A nanobody against an aphid SUMO-like protein

The target is the Rad60/SUMO-like domain-containing protein of Aphis gossypii: MTEDKGEDATEYMNLKILGHDNSVTPFKIKKHALLIKCLKTYFKIIGLDRVSVIFSFDGHRIIKTDTPSSLEMKEGDVIEVFLRQIGG

The starting nanobody, numbered sequentially like the target, is: QVQLQESGGGLVQAGGSLRLSCAVSGSISNILAIGWYRQAPGKQREFVASIRSGGRTFYRDSVKGRFTISRDNAKNTVYLQMNSLKPEDTAVYYCNADVSVGADSFNSEEYWGQGTQVTVSS

This is the structural model for those sequences.
């Protein structure tokens, strides 16, 4: 996800999602905002059905309370996507 | 269901120390993380520290080096050791658990304790 044009975005971080298909999606998020909201939007956009998803940072599953700040993330850090098929 | 009970808050002079405890009971096998958050009057609740089921810990920058989160599995209790306390640390401290209800990242539930007051005088 490229940067939006908001120029007042102090405290924003630029992060990347490494998709299950090895695509890289940049996105911008405030450092105290919940990651799961942005990741839910990402999952909806990729349009896969009958799968479950784990988002991981540094080997740890991202949970509902995680923010870039609470995971001690740095500019340019990467969130990995792992999928598991849950139906036929 | 998970129940959380905080204790250990109180009044302390700047530079002093306190240890908060979060006793955890109920269905504890599915806990993904236990953490501490704090809220000062008129401010939003903010992250302080967390410990993951595998033992990895995370800290808010302003408390790194001063606060230590740890777990005693025999007592099902998570501790927050707070050293070198500053007036800015004054807040109600809440324990939080994130509990898995499914395999994917979207299927979890949050549980919160009632909070314990920490007051640091200058």
């Amino acid at each position: 996800m490229t940067e939006d044009k908001g120029e007042d975005a102090t405290e924003y971080m630029n992060l990347k999602i490494l998709g299950h298909d090895n695509s890289v999606t940049p996105f911008k998020i405030k450092k105290h905002a919940l990651l799961i909201k942005c990741l839910k939007t990402y999952f909806k956009i990729i349009g896969l059905d009958r799968v479950s998803v784990i988002f991981s940072f540094d080997g740890h599953r991202i949970i509902k309370t995680d923010t870039p700040s609470s995971l001690e993330m740095k500019e340019g850090d990467v969130i990995e996507v792992f999928l598991r098929q849950i139906g036929g | 269901q998970v129940q959380l009970q905080e204790s250990g808050g109180g009044l302390v002079q700047a530079g002093g120390s306190l240890r908060l405890s979060c006793a955890v009971s109920g269905s504890i096998s599915n806990i993904l993380a236990i953490g501490w958050y704090r809220q000062a009057p008129g401010k939003q609740r903010e992250f302080v520290a967390s410990i993951r089921s595998g033992g990895r810990t995370f800290y808010r920058d302003s408390v790194k080096g001063r606060f230590t989160i740890s777990r005693d599995n025999a007592k099902n209790t998570v501790y927050l050791q707070m050293n070198s306390l500053k007036p800015e640390d004054t807040a109600v401290y809440y324990c939080n658990a994130d509990v898995s209800v499914g395999a994917d990242s979207f299927n979890s539930e949050e549980y919160w304790g009632q909070g314990t007051q920490v007051t640091v005088s200058s």

Every structure and binding effect here is a computer prediction, not a measurement.

The binder's CDR3 residue Asp104 rests against target Ser52 and Val53, and its backbone hydrogen-bonds to Arg61. True or false: p.Asp104Lys is predicted to outperform the starting design? False, it underperforms badly. No reliable bound structure emerges, perhaps because lysine brings positive charge near the target's Arg61.

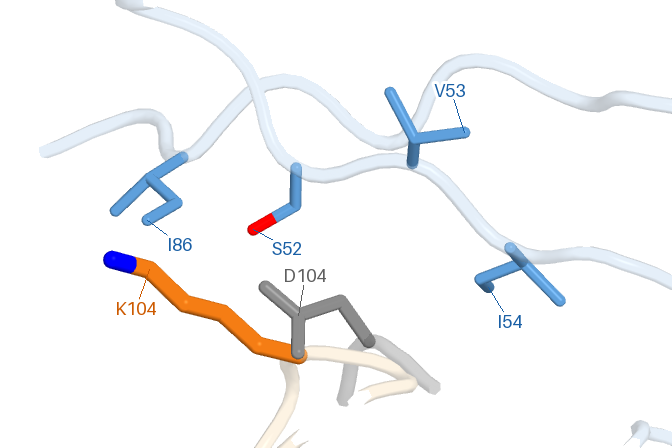
Position 104 in p.Asp104Lys beside target Ser52, Val53 and Ile54, with the old side chain gray, the new one orange and the target blue. The close-ups each come from a single predicted structure, whose polar contacts are dashed; some don't hold up in repeat predictions, and the text doesn't count them.

Also in CDR3, Phe106 nestles among target Ile36, Leu39, Lys40, Phe43, Val53 and Phe55. Would ordering p.Phe106Asn give us a better predicted binder? No, a far worse one. The binding mode becomes uncertain, probably because a small polar amide cannot fill this greasy pocket.

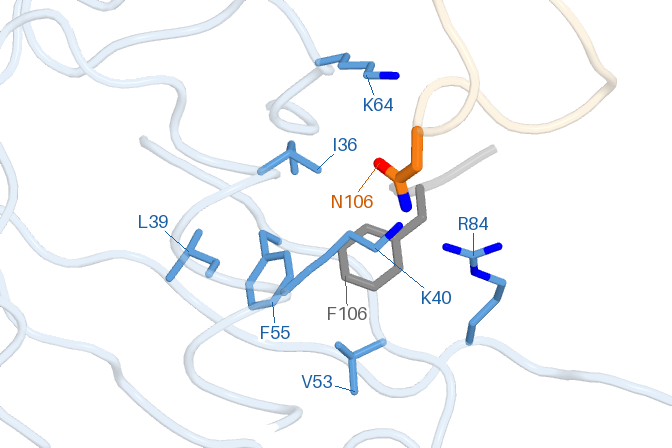
p.Phe106Asn with target Ile36, Leu39, Val53 and Phe55.

In CDR2, Arg56 lies against the target's His60. Where does p.Arg56Tyr stand relative to the starting design in predicted binding? Ahead, and it becomes the current lead. Tyrosine keeps the contact, and the binder's Phe58 now reaches His60 too. A neutral aromatic ring may suit histidine better than a flexible cation does.

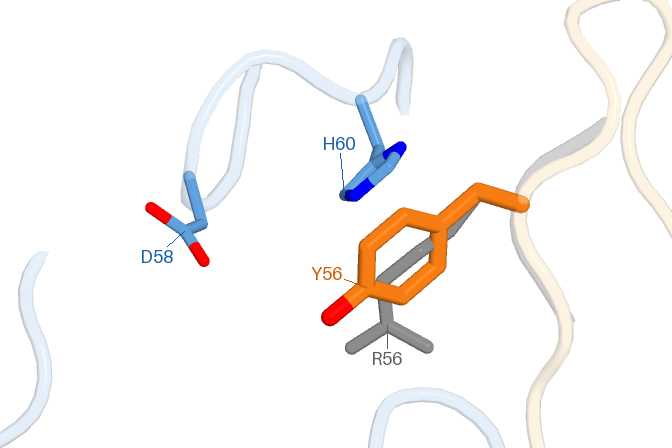
p.Arg56Tyr with target Asp58 and His60.

Leu32, in CDR1, leans on target Arg61 and Ile63. If we make p.Leu32Asn, does predicted binding suffer? No, it improves greatly, and this mutant takes over as the current lead. Asparagine only grazes those residues, but the binder gains elsewhere: Tyr37 settles against target Thr65, Ser100 hydrogen-bonds to Arg61, and the Phe106 backbone bonds to Lys64. A compact, neutral polar residue may let its neighbours seat better.

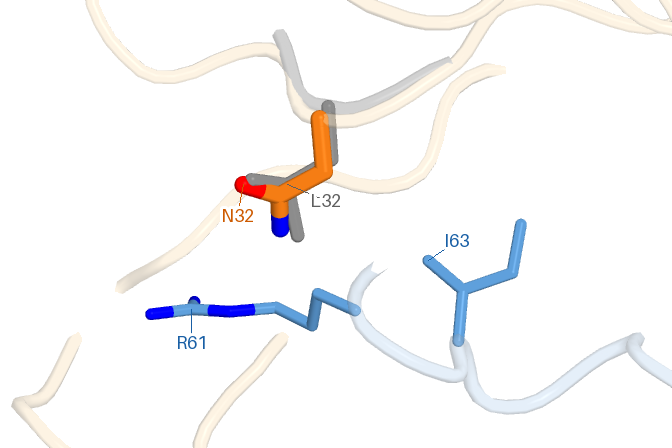
p.Leu32Asn with target Arg61 and Ile63.

CDR3's Glu110 lies along target Lys64 and Thr65. True or false: p.Glu110Thr is expected to outperform the current lead? False, it underperforms. Threonine hardly reaches either residue, and the binder's Tyr37, Arg52 and Asp98 each lose a contact. Both reach and negative charge near the lysine probably matter.

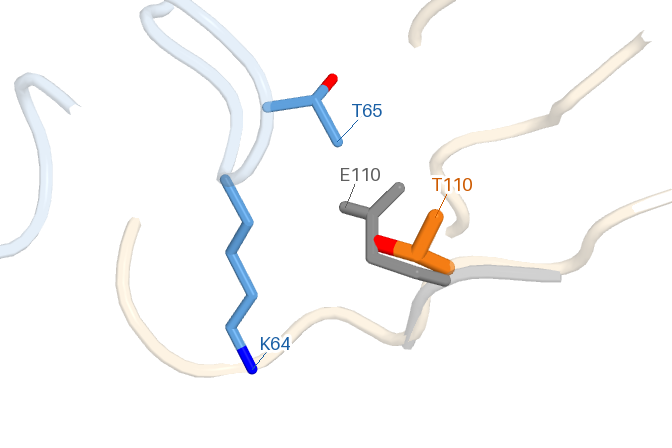
p.Glu110Thr with target Lys64 and Thr65.

Ser100, in CDR3, hydrogen-bonds to target Arg61. Would ordering p.Ser100Asp give us a better predicted binder? No, an equivalent one, so the current lead stays. Aspartate forms salt bridges with target Arg61 and Arg84, while the binder's Arg52 slips off Ile63. The cost of stripping water from these charges may cancel the gain.

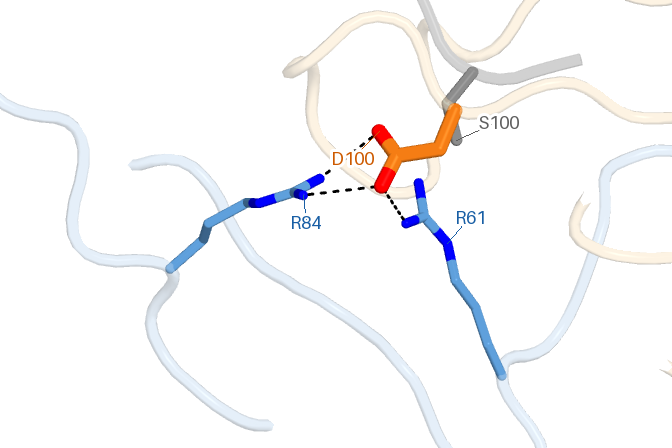
p.Ser100Asp with target Arg61 and Arg84.

The binder's Tyr56 touches target His60, while Ser105 pairs backbones with Val53 and hydrogen-bonds to the Phe55 backbone. Where does p.Tyr56Trp + p.Ser105Tyr stand in predicted binding? Far behind the current lead. Tryptophan still touches His60. Tyr105 spreads over target Ile36, Val53, Ile54, Phe55 and Arg61 and bonds to the Ile62 backbone, but both serine bonds vanish. Disrupted strand pairing is a plausible cause, though either replacement could be responsible.

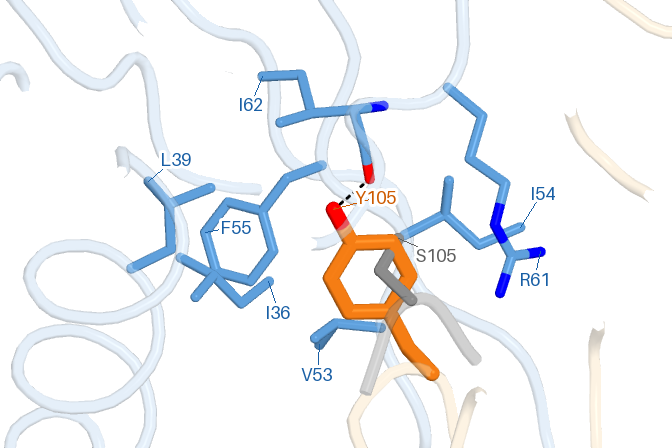
p.Ser105Tyr with target Val53, Ile54, Phe55 and Arg61.

With Ser105 bonded to that target strand and Glu110 against target Lys64 and Thr65, would p.Ser105Ile + p.Glu110Asn make predicted binding suffer? Yes, it would. Isoleucine touches Phe55 but makes neither hydrogen bond, and asparagine scarcely meets Lys64 or Thr65. Both losses could contribute.

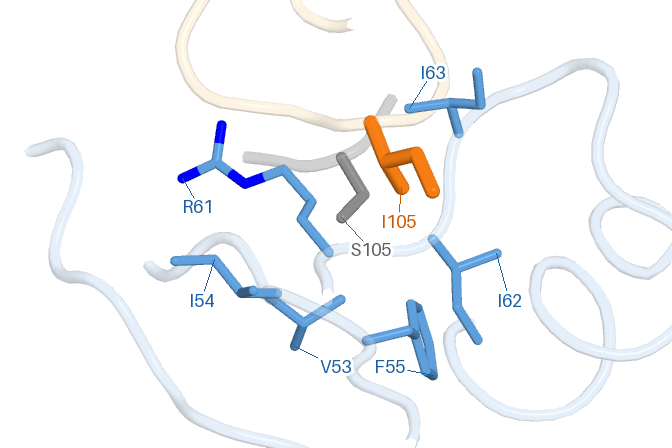
p.Ser105Ile with target Val53, Ile54 and Phe55.

CDR2's Phe58 contacts target His60, Leu71 and Glu72, while CDR3's Asp98 touches Ile63 and hydrogen-bonds to the Lys64 backbone. True or false: p.Phe58Trp + p.Asp98Glu is predicted to outperform the current lead? False, by a wide margin. The complex cannot be modelled with confidence. Both side chains grow, so crowding is possible at either site.

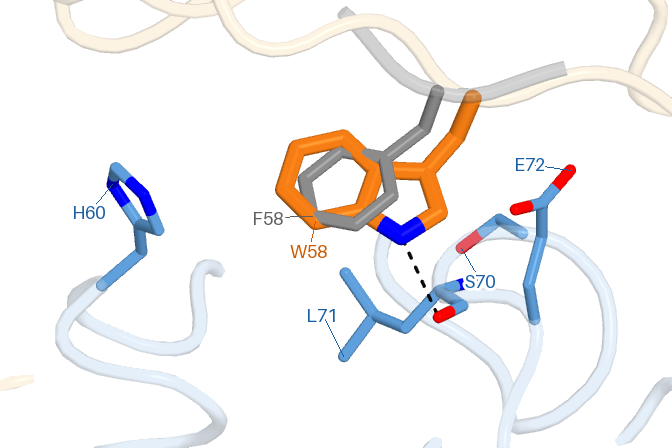
p.Phe58Trp with target His60, Ser70, Leu71 and Glu72.

Take Asp98 alone, with its hold on target Ile63 and Lys64. Would ordering p.Asp98Lys give us a better predicted binder? No, a much worse one, with no trustworthy placement on the target. Lysine cannot accept the backbone hydrogen bond, and its charge probably opposes the target's Lys64.

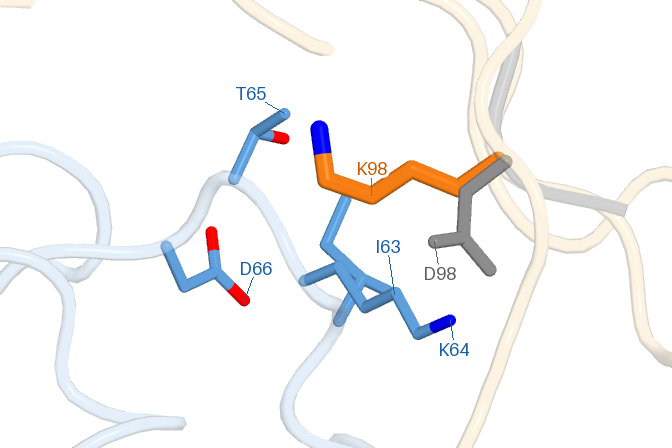
p.Asp98Lys laid onto the current lead's pose, with target Ile63, Lys64, Thr65 and Asp66.

Return to Glu110, alongside target Lys64 and Thr65. Where does p.Glu110Met stand in predicted binding? Far behind the current lead. Methionine preserves both contacts, so packing does not explain the drop. All the replacements so far at this position remove the negative charge, which suggests that length alone is insufficient.

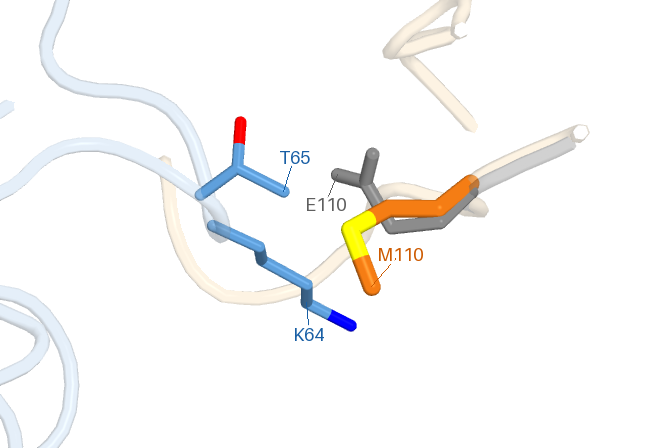
p.Glu110Met with target Lys64 and Thr65.

The binder's Asn32 brushes target Arg61 and Ile63, and CDR3's Asn96 just reaches Thr65. If we make p.Asn32Phe + p.Asn96Gly, does predicted binding suffer? Yes, severely. Phenylalanine presses on Arg61 and Ile63, glycine makes no lasting contact, and the binder's Tyr37, Arg52 and Ser100 each lose an interaction. Bulk at 32 may displace its neighbours, although glycine could also loosen CDR3.

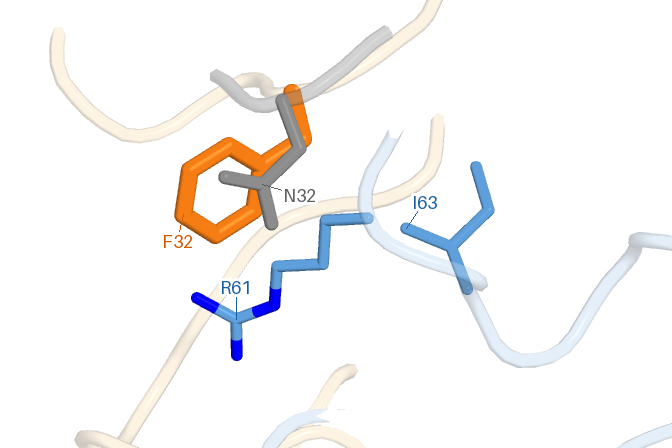
p.Asn32Phe with target Arg61 and Ile63.

Now consider only Asn32, lightly touching target Arg61 and Ile63. True or false: p.Asn32Asp is expected to outperform the current lead? False, it falls far short. Aspartate gains a salt bridge to Arg61 and packs against Ile63, but the binder's Tyr37, Phe106 and Glu110 lose contacts with target Lys64 or Thr65. Pulling on Arg61 from here may shift the binder unfavorably.

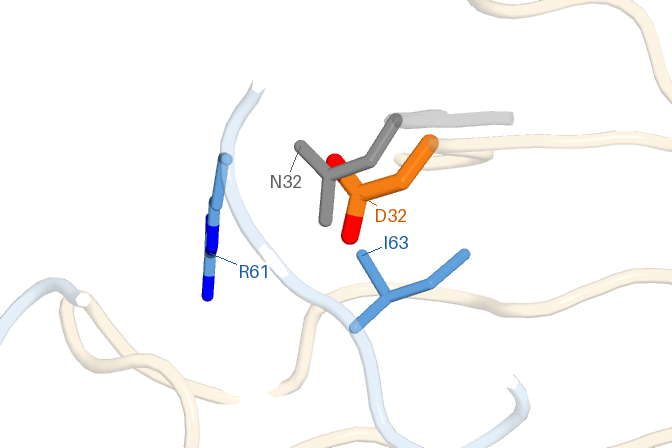
p.Asn32Asp with target Arg61 and Ile63.

CDR2's Tyr59 hydrogen-bonds through its backbone to target Glu72. Would ordering p.Tyr59Ile give us a better predicted binder? No, a worse one. The bond survives, so the contacts offer no explanation. The ring may support the nanobody's own structure.

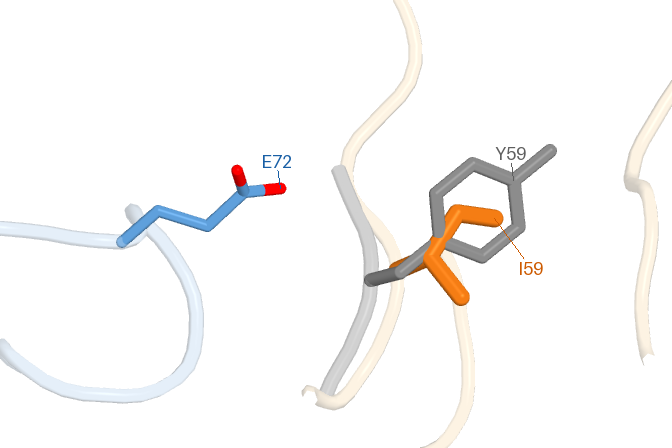
p.Tyr59Ile with target Glu72.

Phe106 fills the target's hydrophobic pocket and bonds through its backbone to Lys64. Where does p.Phe106Leu stand in predicted binding? Level with the current lead, which we keep. Leucine loses Leu39 and the backbone bond but retains the other pocket contacts. Set beside asparagine, this suggests that hydrophobic bulk matters more than aromaticity.

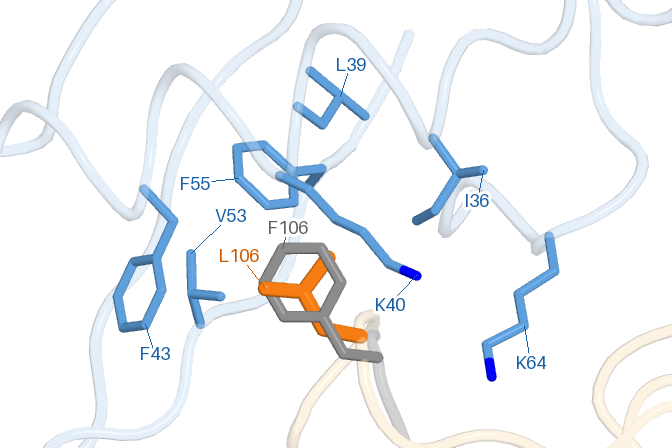
p.Phe106Leu with target Ile36, Leu39, Phe43 and Phe55.

In CDR3, Ser100 hydrogen-bonds to target Arg61, and the Ser108 backbone to Lys64. Would p.Ser100Asp + p.Ser108Asp make predicted binding suffer? No, it improves, and both replacements enter the current lead. Asp100 bridges to target Arg61 and Arg84. Asp108 keeps the backbone bond, lies against Lys64 and adds a salt bridge to Arg61. Since p.Ser100Asp alone tied, Asp108 appears to tip the balance on this basic patch, possibly with help from Asp100.

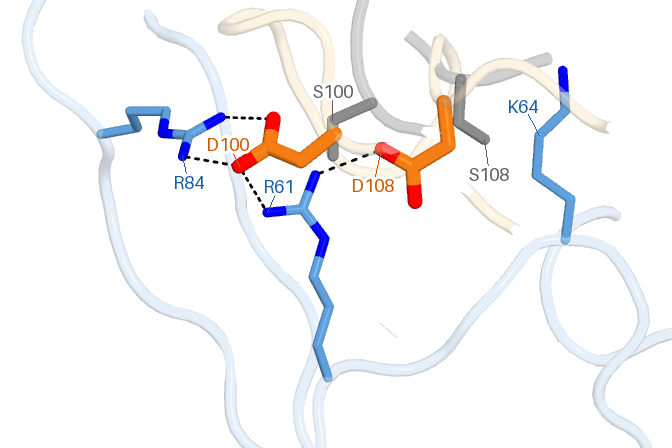
p.Ser100Asp + p.Ser108Asp with target Arg61, Lys64 and Arg84.

The binder's Ser105 bonds to target Val53 and Phe55, and Asp108 engages Arg61 and Lys64. True or false: p.Ser105Asn + p.Asp108Pro is predicted to outperform the current lead? False, it does far worse. Asparagine merely skims the strand and its surroundings, and proline has no stable target contact. Losing the strand bonds, the salt bridge or both could explain this, and proline may also distort the loop.

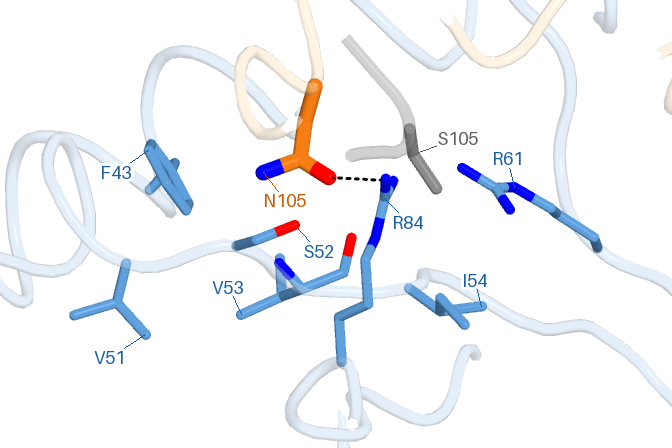
p.Ser105Asn with target Ser52, Val53, Ile54 and Arg84.

The binder's Phe58 spans target His60, Leu71 and Glu72. Would ordering p.Phe58Ile give us a better predicted binder? No, a worse one. Isoleucine only brushes Ser70 and Leu71, the binder's Tyr59 loses its bond to Glu72, and its Asp61 comes close to that like-charged glutamate. The flat ring probably keeps this edge in position.

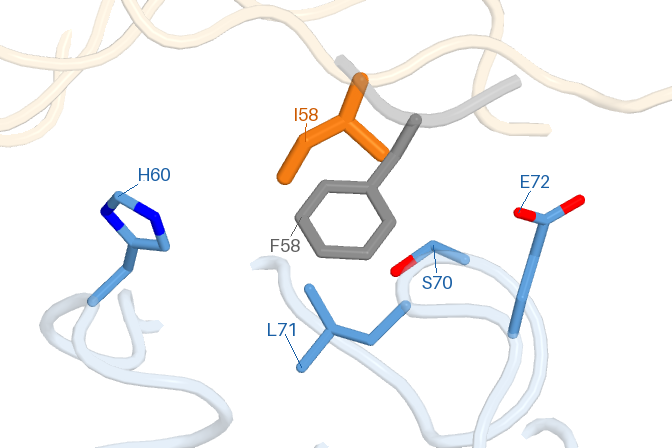
p.Phe58Ile with target His60, Ser70, Leu71 and Glu72.

The best design overall carries p.Leu32Asn + p.Arg56Tyr + p.Ser100Asp + p.Ser108Asp. It has a confidently modelled interface and is predicted to bind far better than the start: QVQLQESGGGLVQAGGSLRLSCAVSGSISNINAIGWYRQAPGKQREFVASIRSGGYTFYRDSVKGRFTISRDNAKNTVYLQMNSLKPEDTAVYYCNADVDVGADSFNDEEYWGQGTQVTVSS

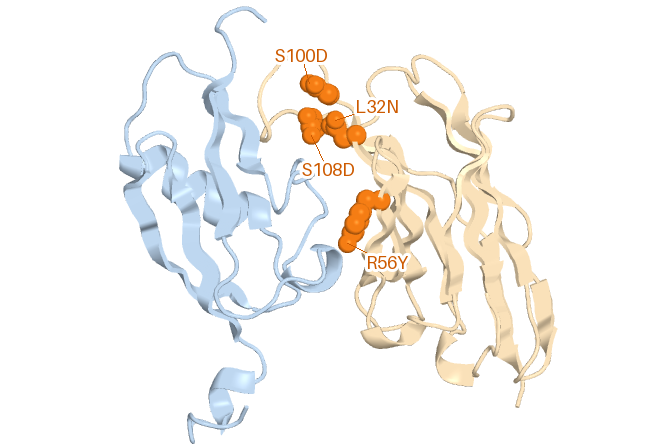
The whole final complex, with the target pale blue, the binder pale orange and the side chains that differ from the start as orange spheres.

What, then, does this target want? The predictions favor phenylalanine or leucine at binder position 106, filling the pocket around target Ile36, Phe43 and Phe55. They favor keeping Ser105 bonded to the neighbouring target strand, although its replacements were only tried in pairs. Around the target's basic Arg61, Lys64 and Arg84, they favor binder acids at 98, 104, 108 and 110, with aspartate at 100 making little difference alone. Binder position 32 does best with neutral asparagine. Tyr56 and Phe58 supply rings against target His60, and Tyr59 is worth retaining.

The predictions argue against lysine at binder positions 98 or 104, a small polar residue at 106, a neutral one at 110, isoleucine at 58 or 59, and an acid or hydrophobic bulk at 32. An added salt bridge or broader contact is no guarantee of improvement when neighbouring interactions are lost.